# Mutations in a minibinder against a CopG family protein

The site on this target, a CopG family ribbon-helix-helix protein from a Chloroflexota bacterium, posed a problem of mixed chemistry. Loops rich in glycine and proline lay beside helices bearing acidic, basic and hydrophobic side chains, so a binder had to cover nonpolar surface without burying charges unpaired. All structures and binding outcomes described here were predicted by computation, and none was measured in an experiment.

Target sequence: MTLRLQSTLKEALTRQATKEGLSQTGLAERYLEEAVRVADHPGIVFRGGPAGRRAAVVGGPDVWEIVEAFLAEKRNASAVARYLNLPNGLVRAAVDYYADHMDEIDAWIQRNQLLADEAEAAARRRHRVAGG

Starting minibinder, 81 residues: MSKLEEMVEELAEILEYNGILEDEEFEELMEKIKEVVDTDLKKAYELAQKLKEEMWAKGYSSGKHLDRLFFEIGEEIEKEA

Modelled complex:
Amino acid sequence: MTLRLQSTLKEALTRQATKEGLSQTGLAERYLEEAVRVADHPGIVFRGGPAGRRAAVVGGPDVWEIVEAFLAEKRNASAVARYLNLPNGLVRAAVDYYADHMDEIDAWIQRNQLLADEAEAAARRRHRVAGG
Amino acid sequence: MSKLEEMVEELAEILEYNGILEDEEFEELMEKIKEVVDTDLKKAYELAQKLKEEMWAKGYSSGKHLDRLFFEIGEEIEKEA
Repeated sequence: MTLRLQSTLKEALTRQATKEGLSQTGLAERYLEEAVRVADHPGIVFRGGPAGRRAAVVGGPDVWEIVEAFLAEKRNASAVARYLNLPNGLVRAAVDYYADHMDEIDAWIQRNQLLADEAEAAARRRHRVAGG
Repeated sequence: MSKLEEMVEELAEILEYNGILEDEEFEELMEKIKEVVDTDLKKAYELAQKLKEEMWAKGYSSGKHLDRLFFEIGEEIEKEA
């Protein structure tokens, strides 16, 4: 599939790709994939940040965080909504996204589980040394 | 030191380890929480929720351990209210 873009759109895409350190084609492909996923999953957005670009619910946490809690709460969406203080609809949106993108979300959970364990252990060692 | 004060100190330690307190906004929110945690429980709760929401807005992940701490702080505040 080949797309012809208006010159102003191509120029805007090139500027944004330069800002993010991506090729023009790479950024365009990401934008299209994200737009399709958002259309399929109302309530899901994609955002960047220190952890990298990933799926999140509008106004709330990453999908992987919600799914991790969902699995820990024996797949009880209402319990997760109370635990995270989120609308039930957004928890269901995250779970529905997970059903379509399990490998992606499972990888995020595994990666962040390792990082979180290391951070907690370090904080507890510092607390013990500081006399607490 | 109360159970709630211990939870708030643990929160600060995890946020510092993850570099989140390098952001002045989060440092200020964390300090305000510490100031009020033993005198104004309603304010402490509001500030902790604001800190959590700002973390999400700026693209930080809270993760399992921070989510647990935020929840447990809220539960402990409700017990004391």

Each mutant was made from, and compared with, the best design so far, called the parent. All mutations were in the binder, and residues belonging to the target are identified as such.

(1) H65->R, in helix 4, left the ranking about the same. H65 had rested against target E120, whereas the arginine found no lasting partner, despite its potential to pair with a carboxylate. The histidine contact therefore seemed to contribute little, and the starting design remained the parent.

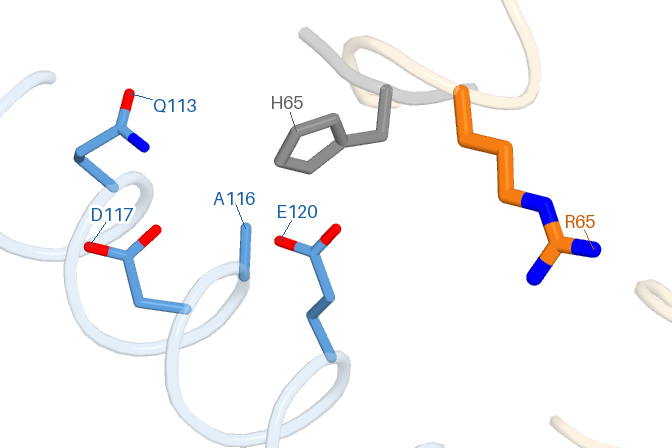
H65->R near target Q113, A116, D117 and E120, with the old side chain in gray, the new one in orange and target residues in blue. Here and below, any dashes link polar atoms that lie close in one sampled model; some don't hold up in repeat predictions, and the text doesn't count them.

(2) E13->N in helix 1, together with K64->I in helix 4, ranked lower. E13 had lain against target H127, and K64 had only grazed target E68, Y83 and Q113. The mutant could not be placed reliably on the target. Isoleucine may have suited those largely polar surroundings poorly, but neither mutation was tested alone, and both were dropped.

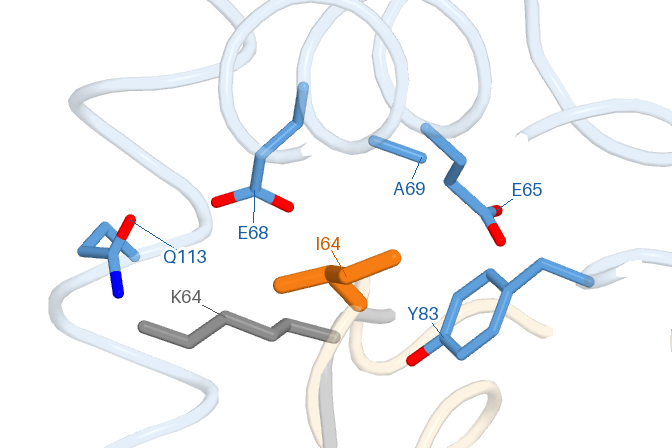
K64->I among target E65, E68, A69, Y83 and Q113.

(3) D67->H, in helix 4, was predicted to strengthen binding. The aspartate had packed against target Y83 and L84 while holding its negative charge close to target E65. Histidine kept that packing, added contact with target P61 and E65, and formed a hydrogen bond to the glutamate. The gain probably came from replacing a repulsion with a hydrogen bond, helped by the broader surface of the ring. This mutant became the parent.

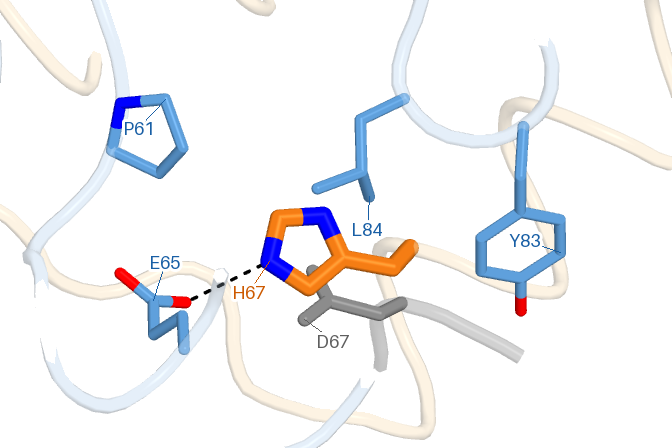
D67->H beside target P61, E65, Y83 and L84.

(4) The combination of Y60->T, S62->N and F71->M came out far behind in the prediction. In the binder loop between helices 3 and 4, Y60 had covered target P50 and the backbone of S62 had hydrogen-bonded to target E65. In helix 4, F71 had met target Y83. No dependable binding arrangement emerged for the mutant, plausibly because aromatic packing was lost, although the mutations could not be judged separately.

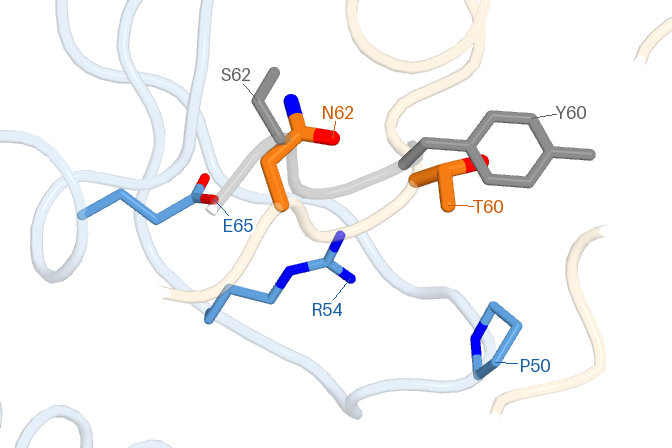
S62->N and Y60->T with target P50, R54 and E65.

(5) Pairing S62->K with F71->A was expected to reduce affinity sharply. Alanine removed the ring that had contacted target Y83, while lysine put a long side chain where the loop backbone had bonded to target E65. Any attraction between lysine and that glutamate was apparently insufficient, but the modelled complex was too uncertain to show what had happened.

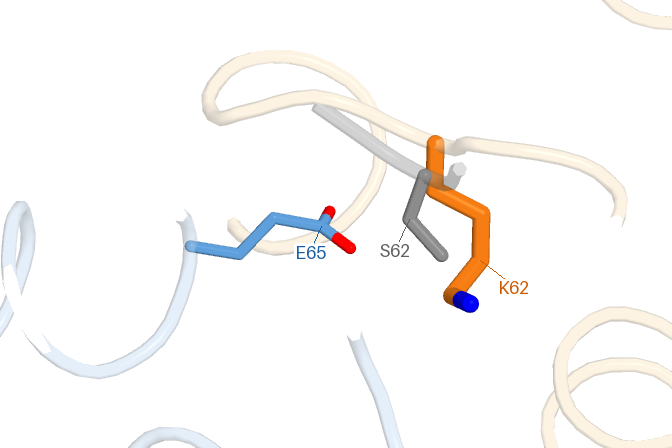
S62->K near target E65, with the mutant overlaid on the parent's pose.

(6) With K58->Y in helix 3 and F71->V, the design ranked far lower and had no well-defined position on the target. K58 had merely brushed target P50, whereas F71 had packed against target Y83. Replacement of F71 was common to this setback and the previous two, which suggested, without proving, that its ring mattered. The parent was retained.

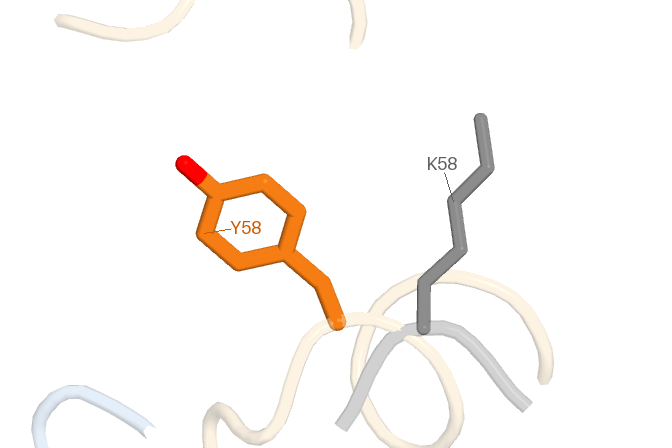
K58->Y, with no target residue close enough to be drawn.

(7) S62->T, made on its own, came out ahead in the prediction. Threonine preserved the backbone hydrogen bond to target E65, while binder W56 gained contact with target G59 and lost it with target L86. Threonine keeps the hydroxyl of serine and adds a methyl branch that restricts backbone motion, so it may have steadied the loop. The mutation was carried forward.

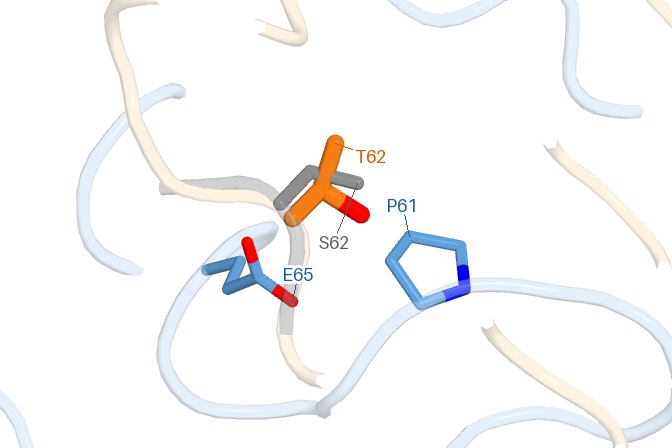
S62->T next to target P61 and E65.

(8) The single loop mutation Y60->A was predicted to weaken binding greatly. Without the tyrosine that had lain on target P50, the binder could no longer be positioned with confidence. Aromatic rings stack well against proline, and a methyl group probably could not replace that surface. Here the loss could be assigned to one position, and Y60 was kept.

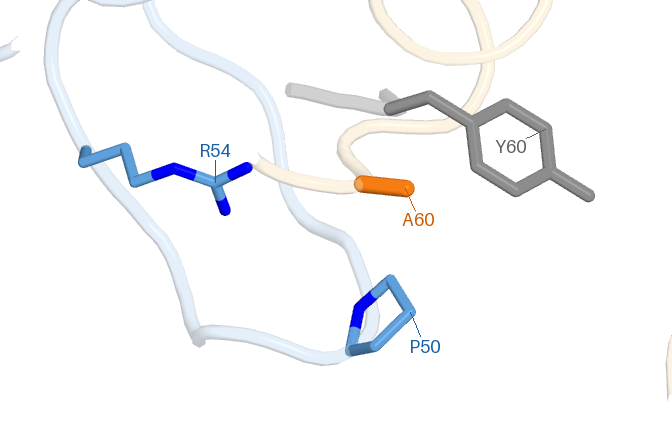
Y60->A with target P50 and R54.

(9) A mutant carrying Y17->A in helix 1 and E53->K in helix 3 ranked higher. Neither position touched the target consistently in the parent or the mutant, although Y17 had contacted target A119, A122 and R126 in the starting design. Elsewhere, binder H67 regained packing against target Y83, which had lapsed in the parent. The contacts offered no direct explanation, and both mutations passed into the new parent.

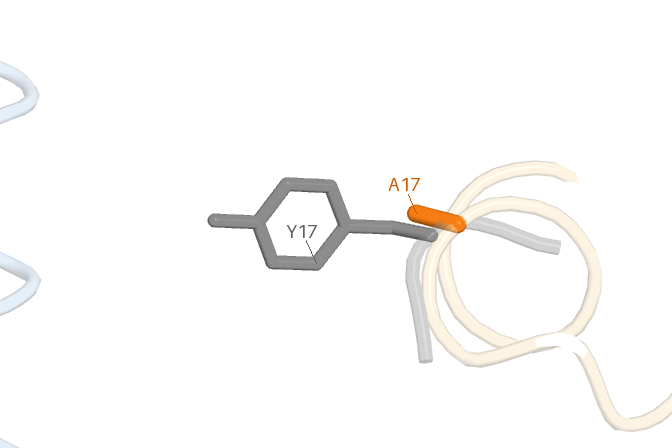
Y17->A, with no target residue within drawing distance.

(10) K52->E, in helix 3, fell far behind in the prediction. The lysine had only skimmed target L84 and N85, and the glutamate made no persistent contact. Binder Q49 lost its hydrogen bond to target N85, W56 its packing on target G59, and H67 its packing on target P61. New hydrogen bonds from T62 to target E65 and from H67 to the backbone of target Y83 did not compensate. A negative charge may have been unfavorable near the backbone carbonyl of target L84, since K52 had bonded to that residue's backbone in the starting design.

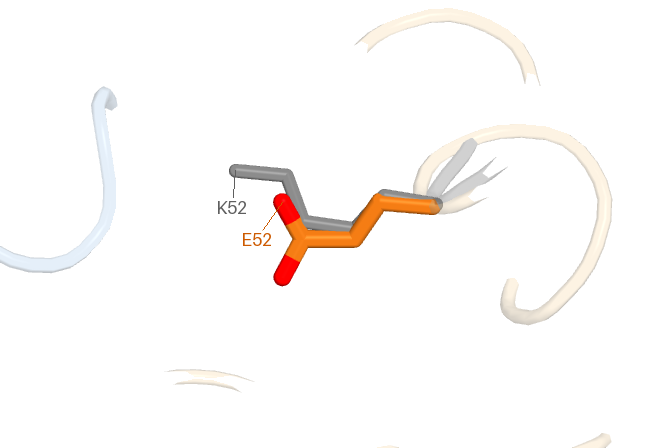
K52->E, with the parent overlaid on the mutant's pose and no target residue near enough to draw.

(11) E27->K, in helix 2, made no appreciable difference to the ranking. Neither side chain engaged the target steadily, consistent with a position away from the interface that tolerated either charge. The mutation was not adopted.

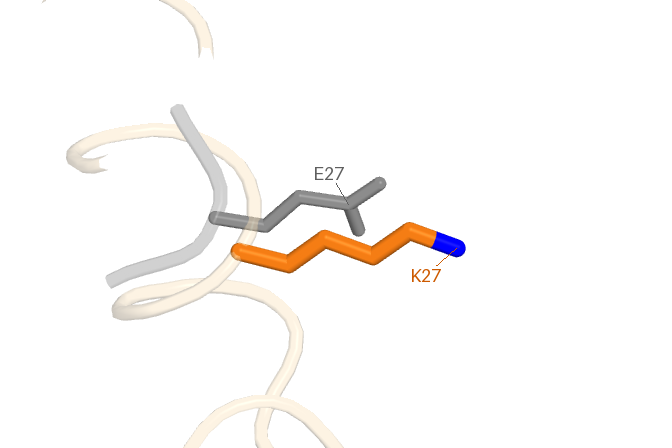
E27->K, with no target residue close enough to appear.

(12) Together, W56->E and Y60->Q were expected to reduce affinity substantially. W56, in helix 3, had spread over target G59, G60 and P61, and Y60 over target P50. Glycine-rich loops expose flat stretches of backbone that suit broad rings, and flexible polar side chains were probably poor substitutes. The mutant yielded no trustworthy complex. Because losing Y60 alone had already been costly, the share due to W56 remained unknown.

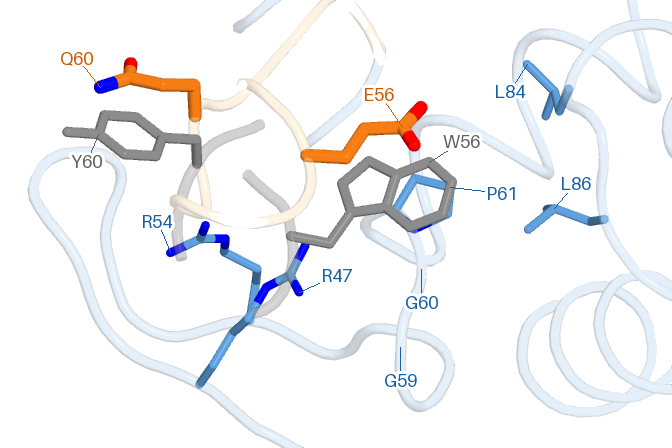
W56->E and Y60->Q with target residues including R47, R54, G59, G60 and P61.

(13) G59->Y combined with F71->M ranked far lower, and its placement on the target was uncertain. The backbone of binder G59 had hydrogen-bonded to target R54, and F71 had leaned on target Y83. Glycine permits turns that other residues strain to adopt, so tyrosine may have distorted the loop, but loss of the F71 ring was an equally plausible cause.

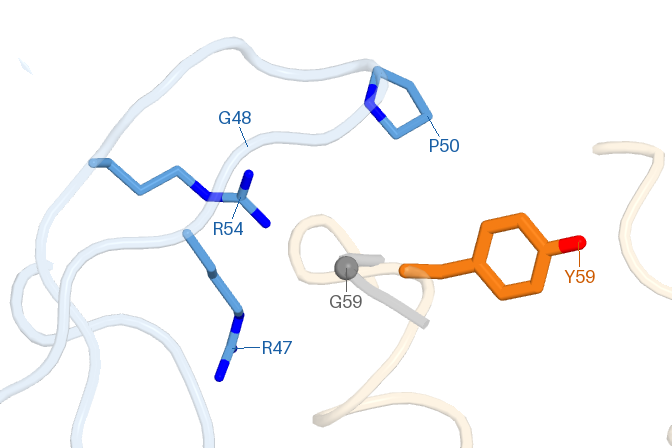
G59->Y near target R47, G48, P50 and R54, with the mutant superimposed on the parent's pose.

(14) The triple mutation W56->Y, G59->V and S61->H was predicted to weaken binding severely. In the parent, these positions had respectively supplied packing on target G59, G60 and P61, a backbone hydrogen bond to target R54, and a hydrogen bond to target D62. No reliable model of the new contacts was obtained. A smaller ring, a stiffer turn or crowding at position 61 could each have contributed.

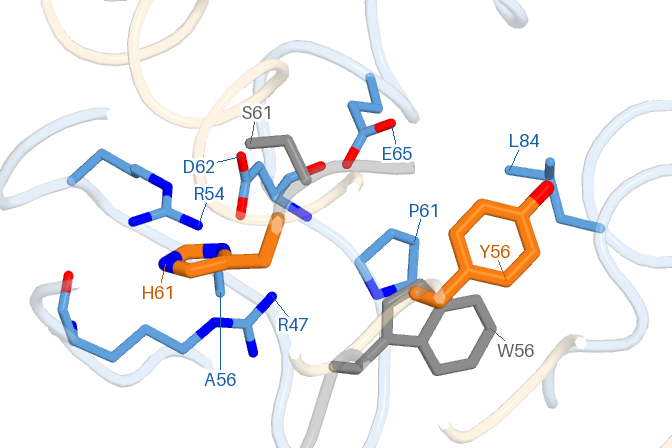
W56->Y and S61->H, overlaid on the parent's pose, near target R47, R54, P61, D62 and E65.

(15) K64->R, in helix 4, came out behind in the prediction. In this parent, K64 had packed against target E68, formed a salt bridge with it and hydrogen-bonded to target Q113. Arginine retained only the salt bridge, although binder T62 gained a hydrogen bond to target E65. Its bulkier, planar head apparently fitted less well despite carrying the same charge, and lysine stayed.

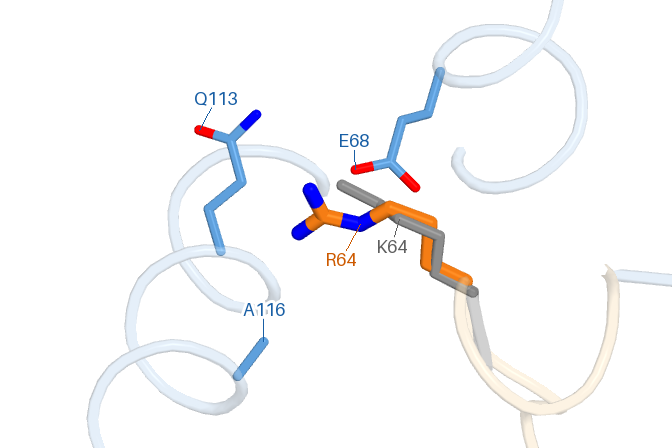
K64->R beside target E68, Q113 and A116.

(16) L47->V, Q49->N and K52->M, all in helix 3, were together expected to enhance affinity. L47 had made no steady contact, Q49 had hydrogen-bonded to target N85, and K52 had lightly touched target L84 and N85. None of the replacements held a contact with the target. Instead, binder I14 gained packing on target A119 and E120, and W56 on target R47, while H67 and R68 lost their contacts with target Y83. The binder may have settled differently on the site, but no single mutation could be credited. All three were kept.

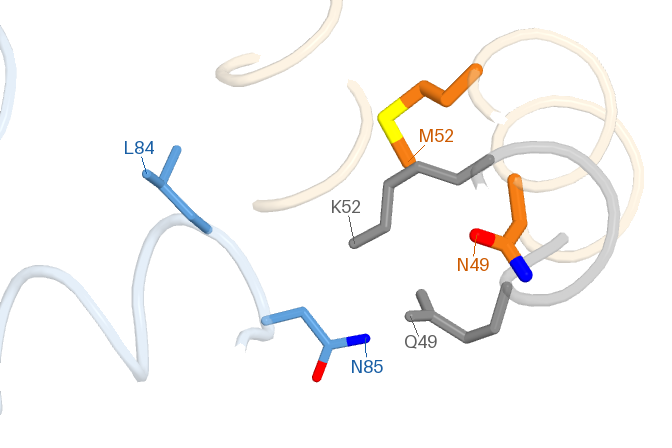
K52->M and Q49->N with target L84 and N85.

Mutant 16 was the best design overall. It carried Y17->A, L47->V, Q49->N, K52->M, E53->K, S62->T and D67->H, ranked far higher than the starting design, and had a confidently predicted interface.

Final sequence: MSKLEEMVEELAEILEANGILEDEEFEELMEKIKEVVDTDLKKAYEVANKLMKEMWAKGYSTGKHLHRLFFEIGEEIEKEA

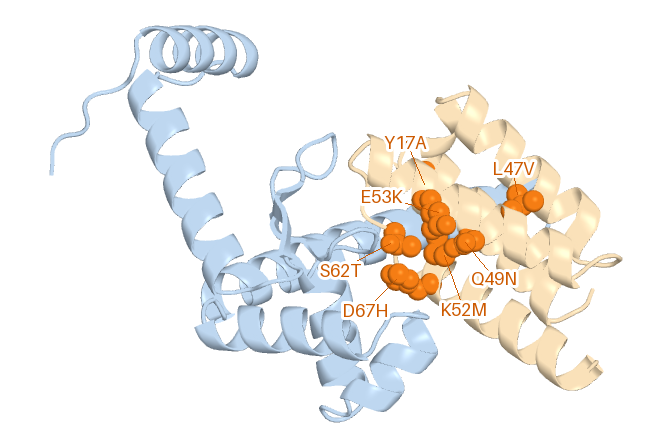
The whole final complex, with the target in pale blue, the binder in pale orange and side chains that differ from the start as orange spheres.

Overall, the predictions favored aromatic side chains flanking a compact, hydrogen-bonding loop. In the final model, binder Y60 lay on target P50, W56 on target R47, G59, G60 and P61, and F71 on target Y83. The evidence was direct for Y60, whereas W56 and F71 were replaced only alongside other residues. Small loop residues supplied hydrogen bonds, from binder G59 to target A51 and R54, from S61 to target D62, and from T62 and G63 to target E65. Threonine was preferred to serine at position 62.

In helix 4, the predictions favored histidine at position 67 as a partner for target E65, and lysine over arginine at position 64, which in the final model paired with target E120. Binder I14 and A17 added nonpolar contact with target A119. The predictions argued against acidic side chains at binder positions 52 and 67, against removing the aromatic rings and, less conclusively, against larger side chains at positions 59 and 61.